Researcher: The target is a bacterial cytochrome c domain-containing protein, or possibly one domain of it. Its sequence is: MRTLWMTVGLTATLAVLWCSGNALSADPKYSIKEVMKLAHTGKPALCAKAVQGKATPEEKKQLLELYEALAANKPPRGDAKDWKERTSALVEAAKALVANDPDAIAKYKKALNCAACHQEHKPN

The starting design, a 66-residue minibinder, is: QKKIILLIILKKLFNQFKNAIDNNDDKAAFKLMDQLQDIAFELLDIDDDAYDLVDQVFRPIIDYWD

Predicted structure:
Amino acid sequence: MRTLWMTVGLTATLAVLWCSGNALSADPKYSIKEVMKLAHTGKPALCAKAVQGKATPEEKKQLLELYEALAANKPPRGDAKDWKERTSALVEAAKALVANDPDAIAKYKKALNCAACHQEHKPN
Amino acid sequence: QKKIILLIILKKLFNQFKNAIDNNDDKAAFKLMDQLQDIAFELLDIDDDAYDLVDQVFRPIIDYWD
């Protein structure tokens, strides 16, 4: 009886691992460099409009999409937990912008920290 | 007034940043990135048309990645 139940458990575990391996998603919708270019440069840059409180609803949704894609990227270097924390802060700030939360701009300014992210994650 | 002072500071910090990245001085570059971002946000608070300057500052920041 023990051997039969262990065999059934191993079979289910292997099926879960197989599905998990196949469920590894395709590449993120945007690369890290694409997100930086699309969100943080331009005339005007989306980040600049957002900081001024002049981003349209569509531009706020675009920032959210870009930072969600950023979070789906693997950091090229540094601590993966730090990457998750920094990208999650950007995603949550973009959600606050979309929702027109009264603290959204302050939250976004705090989450948008070029130096701290580049120091930890910039490739050597 | 304040805009002119911020523009003078920005120009000085940006020249120092360009020198730091040319020399691959990461410690100086990351410190200057932090300072440049702060000045850029202060300019955006007081000047509705600071977009070109912010783009000029942010472009070498994002390029200093690889």
């Amino acid at each position: 009886m023990r051997t039969l139940w262990m065999t059934v458990g191993l079979t289910a575990t292997l099926a879960v691992l197989w599905c998990s391996g196949n469920a590894l998603s395709a590449d993120p919708k945007y690369s890290i460099k694409e997100v930086m270019k699309l969100a943080h440069t331009g005339k005007p840059a989306l980040c600049a409009k957002a900081v001024q409180g002049k981003a349209t609803p569509e531009e706020k949704k675009q920032l959210l999409e870009l930072y969600e894609a950023l979070a789906a990227n693997k950091p090229p270097r540094g601590d993966a937990k730090d990457w998750k924390e920094r990208t999650s802060a950007l995603v949550e700030a973009a959600k606050a912008l979309v929702a027109n939360d009264p603290d959204a701009i302050a939250k976004y300014k705090k989450a948008l920290n070029c130096a701290a992210c580049h120091q930890e994650h910039k490739p050597n | 007034q304040k805009k002119i002072i911020l523009l003078i500071i920005l120009k000085k910090l940006f020249n120092q940043f360009k020198n730091a990245i040319d020399n691959n001085d990461d410690k100086a570059a990351f410190k200057l990135m932090d300072q440049l971002q702060d000045i850029a946000f202060e300019l955006l608070d007081i000047d509705d048309d600071a977009y070109d300057l912010v783009d000029q500052v942010f472009r070498p920041i994002i390029d200093y990645w690889d």

Where does it sit?

Modeller: Its second and third helices lie across a largely helical site, spanning target residues I32 to K54 and K109 to P123, plus P76. These structures and all the outcomes are computed, and no experiment backs them.

Researcher: Substitutions always refer to the binder. Its F58 rests on target C47, and its W65 on target I32, P76, H118 and H121 to P123. Do F58->S and W65->L damage the interface?

Modeller: Yes, predicted binding suffers badly, and no reliable pose emerges. Removing two aromatic rings probably costs much buried surface, though their shares cannot be separated.

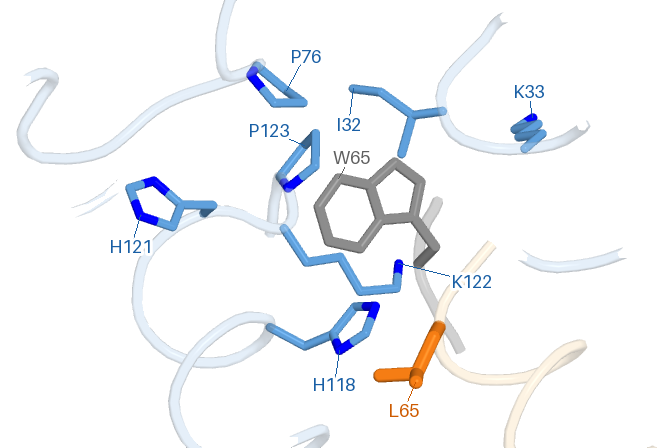
W65->L among target I32, P76, H118 and H121 to P123, with the old side chain gray, the new one orange and target residues blue. These views use one predicted model apiece and draw its polar contacts as dashes; the text goes by what most predictions agree on, which may be fewer bonds.

Researcher: Binder I61 packs against target C114. Does I61->G make a better or a worse binder?

Modeller: A worse one, by prediction. Glycine only grazes target H118. Having no side chain, it probably leaves a gap and makes the third helix less stable.

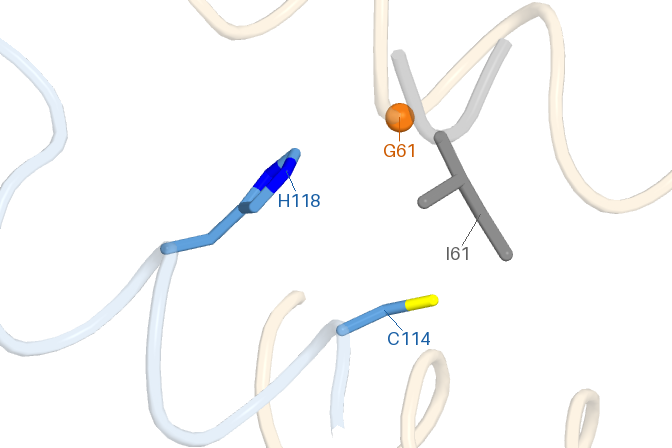
I61->G beside target C114 and H118.

Researcher: Binder D34 brushes target N113 and A115, while F58 lies on target C47. Is a variant with D34->L and F58->E weaker?

Modeller: Yes, it is predicted to be much weaker, with no dependable placement. A charge may be poorly suited to the ring's spot, but the leucine could also contribute.

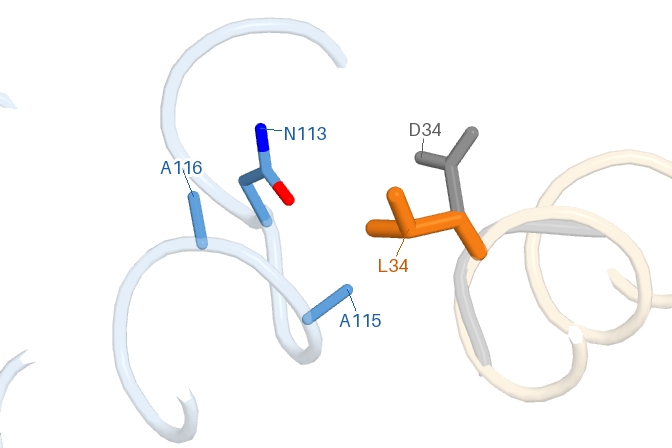
D34->L near target N113, A115 and A116, with the variant overlaid on the earlier pose.

Researcher: Binder M33 touches target A115 and H118. Binder L44 nestles against target A48, V51 and Q52, its backbone hydrogen-bonding to Q52. How do M33->Y and L44->T alter recognition?

Modeller: Predicted recognition worsens sharply, leaving no trustworthy pose. Tyrosine may be too bulky, or threonine too short and polar; the pair cannot tell us which.

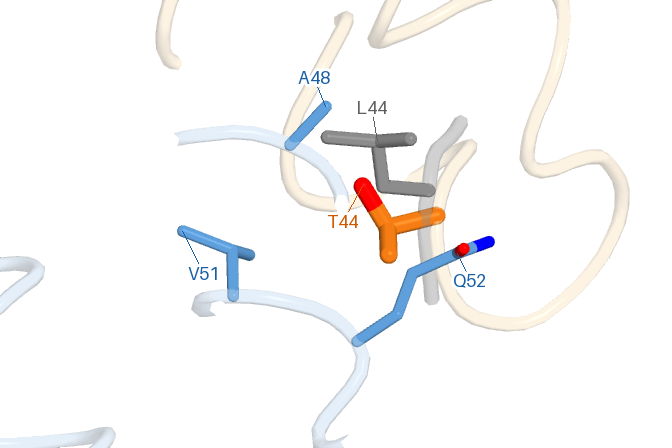
L44->T by target A48, V51 and Q52, with the variant overlaid on the earlier pose.

Researcher: Does L44->F alone, at that same target patch, damage the interface?

Modeller: Yes, modelled binding suffers greatly. Phenylalanine reaches the same three residues but loses the backbone hydrogen bond to target Q52. I infer that shape matters here as well as hydrophobicity.

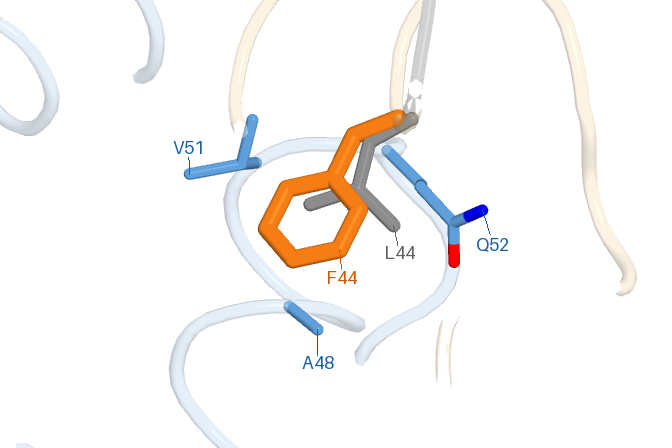
L44->F against target A48, V51 and Q52.

Researcher: Binder Y51 lies over target P44, A48 and Q52, and hydrogen-bonds to Q52. Is the binder better or worse with Y51->D?

Modeller: Better, as predicted, so this variant becomes the working design. Aspartate touches only target P44, while binder V54 gains target A48 and binder I62 gains target K33. Removing the ring may let the helix settle more favorably.

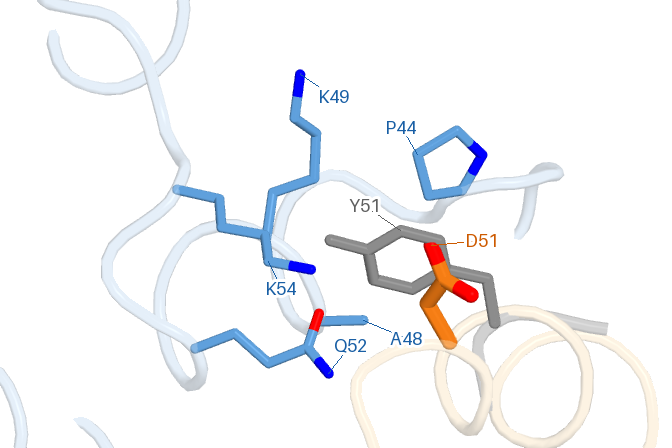
Y51->D near target P44, A48, K49, Q52 and K54.

Researcher: Binder F30 leans on target H118, Q119 and K122, and binder D63 skims target K33. Do F30->Y and D63->E weaken binding?

Modeller: Yes, weaker binding is expected. The tyrosine loses target K122, and the glutamate finds no lasting partner. Binder F58 and I62 also lose target H40, suggesting a shift that either substitution could cause.

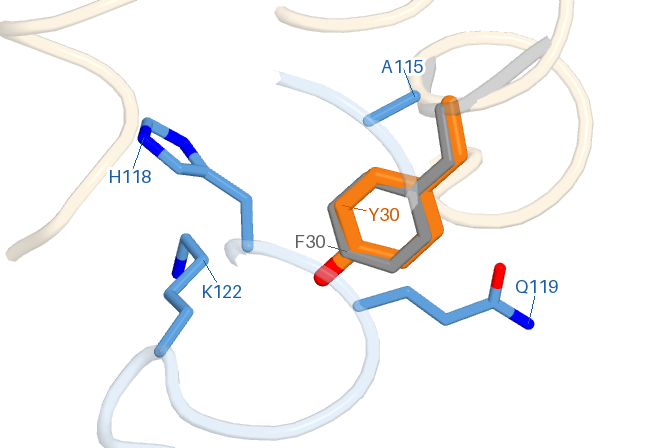
F30->Y beside target A115, H118, Q119 and K122.

Researcher: The backbone of binder D47, in a loop, hydrogen-bonds to target Q52, and binder I61 meets target C114. How do D47->H and I61->Q alter recognition?

Modeller: Computed recognition worsens. Histidine hardly reaches target Q52, and glutamine only brushes target C114 and H118. Together with the glycine result, this suggests that position 61 prefers hydrophobic bulk, though the histidine may share the blame.

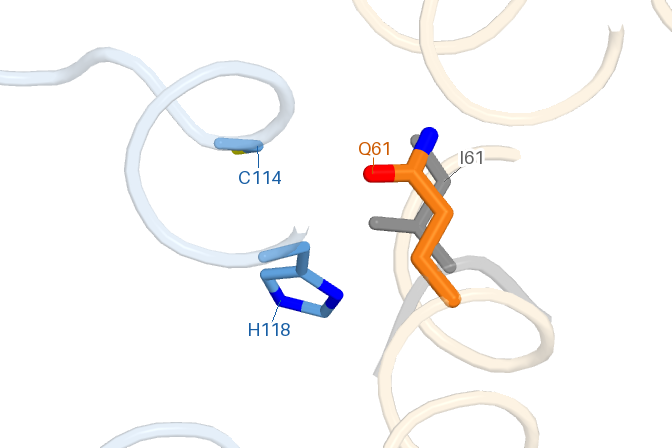
I61->Q beside target C114 and H118.

Researcher: Binder L44 still covers target A48, V51 and Q52. Does L44->S damage the interface?

Modeller: Yes, severely in the prediction. Serine retains just a faint touch on target Q52, and a new salt bridge from binder D52 to target K43 does not compensate. It is probably too small and polar to cover the patch.

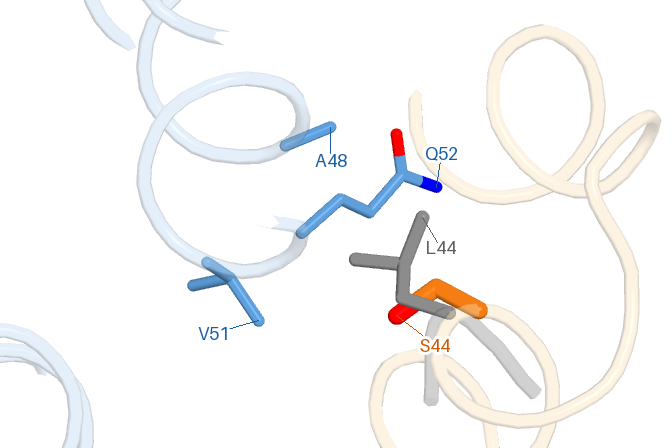
L44->S facing target A48, V51 and Q52.

Researcher: Binder F58 now contacts target H40 and C47, and binder R59 rests on target T41. Do F58->E and R59->Q give a better or a worse binder?

Modeller: A far worse one, computationally. Glutamate keeps target H40 but loses C47, and glutamine scarcely meets T41. Both variants with glutamate at 58 fare poorly, which hints that the ring matters without isolating it.

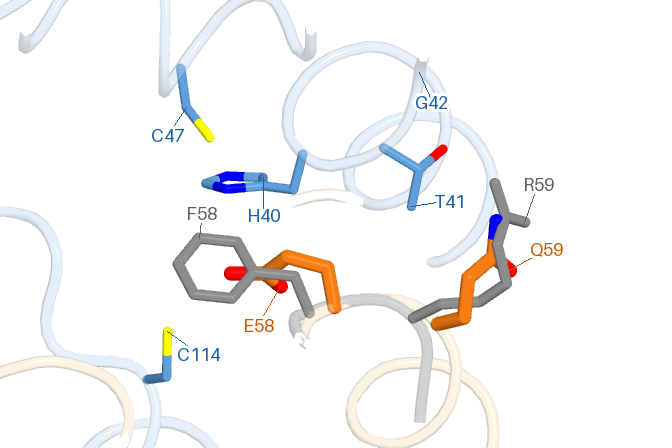
F58->E and R59->Q near target H40, T41, G42, C47 and C114.

Researcher: With binder L44 on target A48, V51 and Q52, and binder R59 on target T41, do L44->Q and R59->V make it weaker?

Modeller: Yes, much weaker by prediction. Glutamine adds hydrogen bonds to target Q52 and the A48 backbone, but valine has no stable contact, and binder V54 and D55 lose packing. The new bonds may not repay burying a polar group, although either substitution could be responsible.

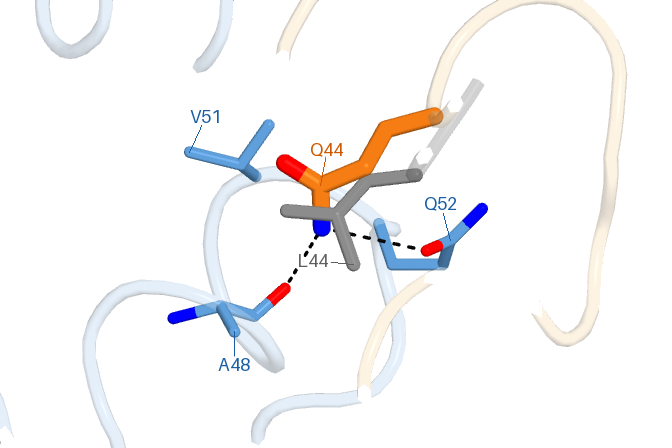
L44->Q against target A48, V51 and Q52.

Researcher: Binder V54 touches target A48. How does V54->Y alter recognition?

Modeller: Modelled recognition worsens greatly. Tyrosine spreads over target A45, C47 and A48, while binder F58 moves from target C47 to C114. The added ring probably crowds its neighbour out of place.

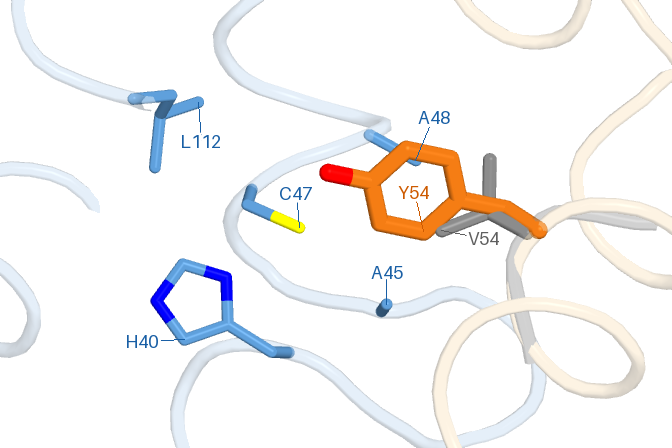
V54->Y among target H40, A45, C47, A48 and L112.

Researcher: Binder Q37 hydrogen-bonds to the backbone at target L112 and C114. Binder I62 touches target K33, M36 and H40. Do Q37->K and I62->V damage the interface?

Modeller: No, predicted binding benefits, and both carry into the working design. Lysine keeps the bond to target L112 and packs against it. Valine trades target H40 for target K37 and T41. Binder D34 gains hydrogen bonds to the backbone at target C114 and A115, while binder L44 and D47 lose theirs to target Q52. The rearrangement may explain the gain, but neither substitution can be credited alone.

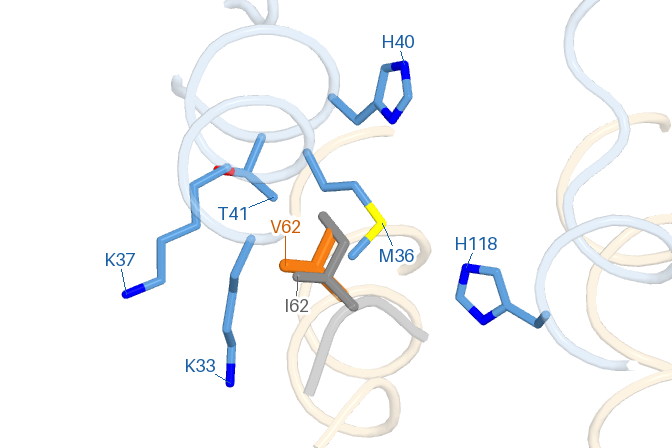
I62->V near target K33, M36, K37, H40, T41 and H118.

Researcher: Binder V54 remains on target A48. Is V54->L better or worse?

Modeller: Worse, according to the prediction. Leucine still meets target A48, but binder L44 loses target V51. As with tyrosine, extra bulk seems to disturb nearby packing.

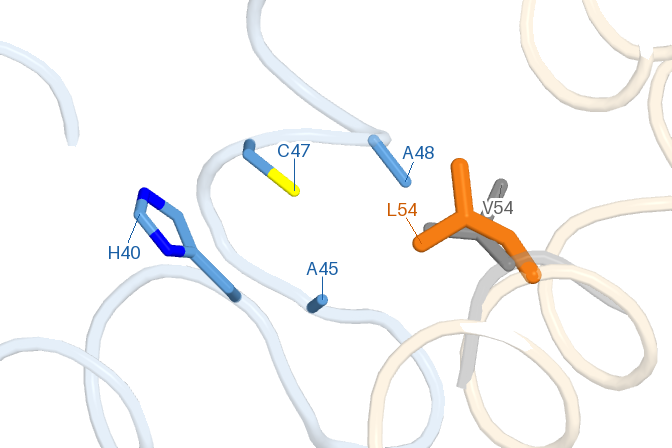
V54->L near target H40, A45, C47 and A48.

Researcher: Binder V62 sits against target K33, M36, K37 and T41. Does V62->Y weaken binding?

Modeller: Yes, it is expected to be weaker. Tyrosine keeps the same partners, while binder W65 loses target M36. Crowding is plausible, though the contacts explain little.

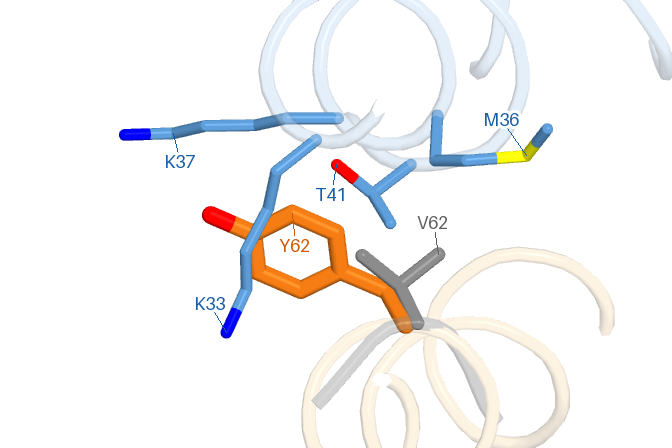
V62->Y against target K33, M36, K37 and T41.

Researcher: Binder F58 lies on target H40 and C47, and binder D63 just reaches target K33. How do F58->Y and D63->P alter recognition?

Modeller: Predicted recognition worsens drastically. Tyrosine exchanges target C47 for C114, and proline makes no persistent contact. The hydroxyl may fit poorly, or proline, which lacks a backbone amide hydrogen, may distort the helix.

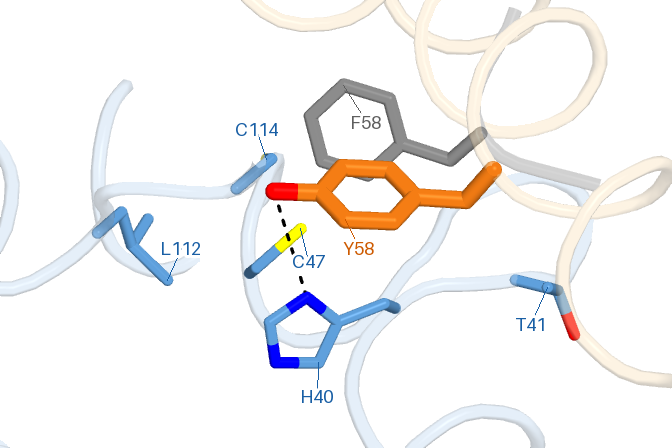
F58->Y among target H40, T41, C47, L112 and C114.

Researcher: Which design comes out best overall?

Modeller: The one carrying Q37->K, Y51->D and I62->V. It is predicted to bind better than the start, with a confidently modelled interface. Its sequence is: QKKIILLIILKKLFNQFKNAIDNNDDKAAFKLMDQLKDIAFELLDIDDDADDLVDQVFRPIVDYWD

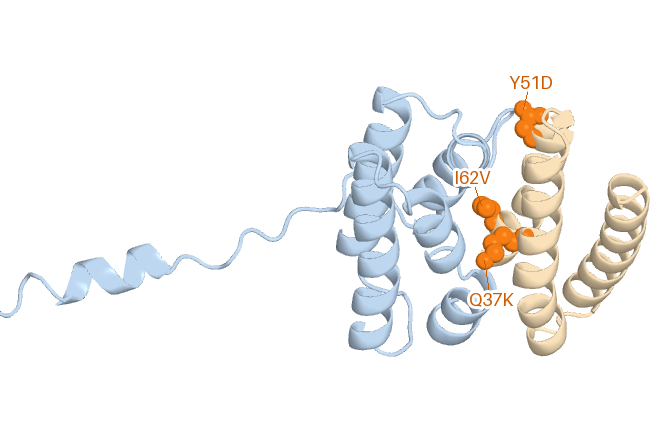
The whole final complex, with the target pale blue, the binder pale orange and side chains that differ from the start as orange spheres.

Researcher: What does this target want from a binder?

Modeller: The predictions favor a closely fitted hydrophobic middle: binder L44 on target A48, V51 and Q52, a small V54 on target A48, and I61 left intact. They also favor keeping F58 on target H40 and C47, and W65 between target I32 and P123, though these rings change only in paired substitutions. Binder F30, M33 and F41 add further packing, with F41 never varied.

Around that middle, they favor aspartate over tyrosine at binder position 51, and lysine at 37 together with valine at 62. The best model has binder D34 and K37 bonding to the target backbone, and binder D45, D48 and D66 forming salt bridges with target K109, K54 and K33 respectively, although those bridges are not separately tested.

They disfavor polar or aromatic residues at binder position 44, glycine at 61, and added bulk at 54 or 62. A side chain that touches more of this target is not necessarily favored, especially if it displaces its neighbours.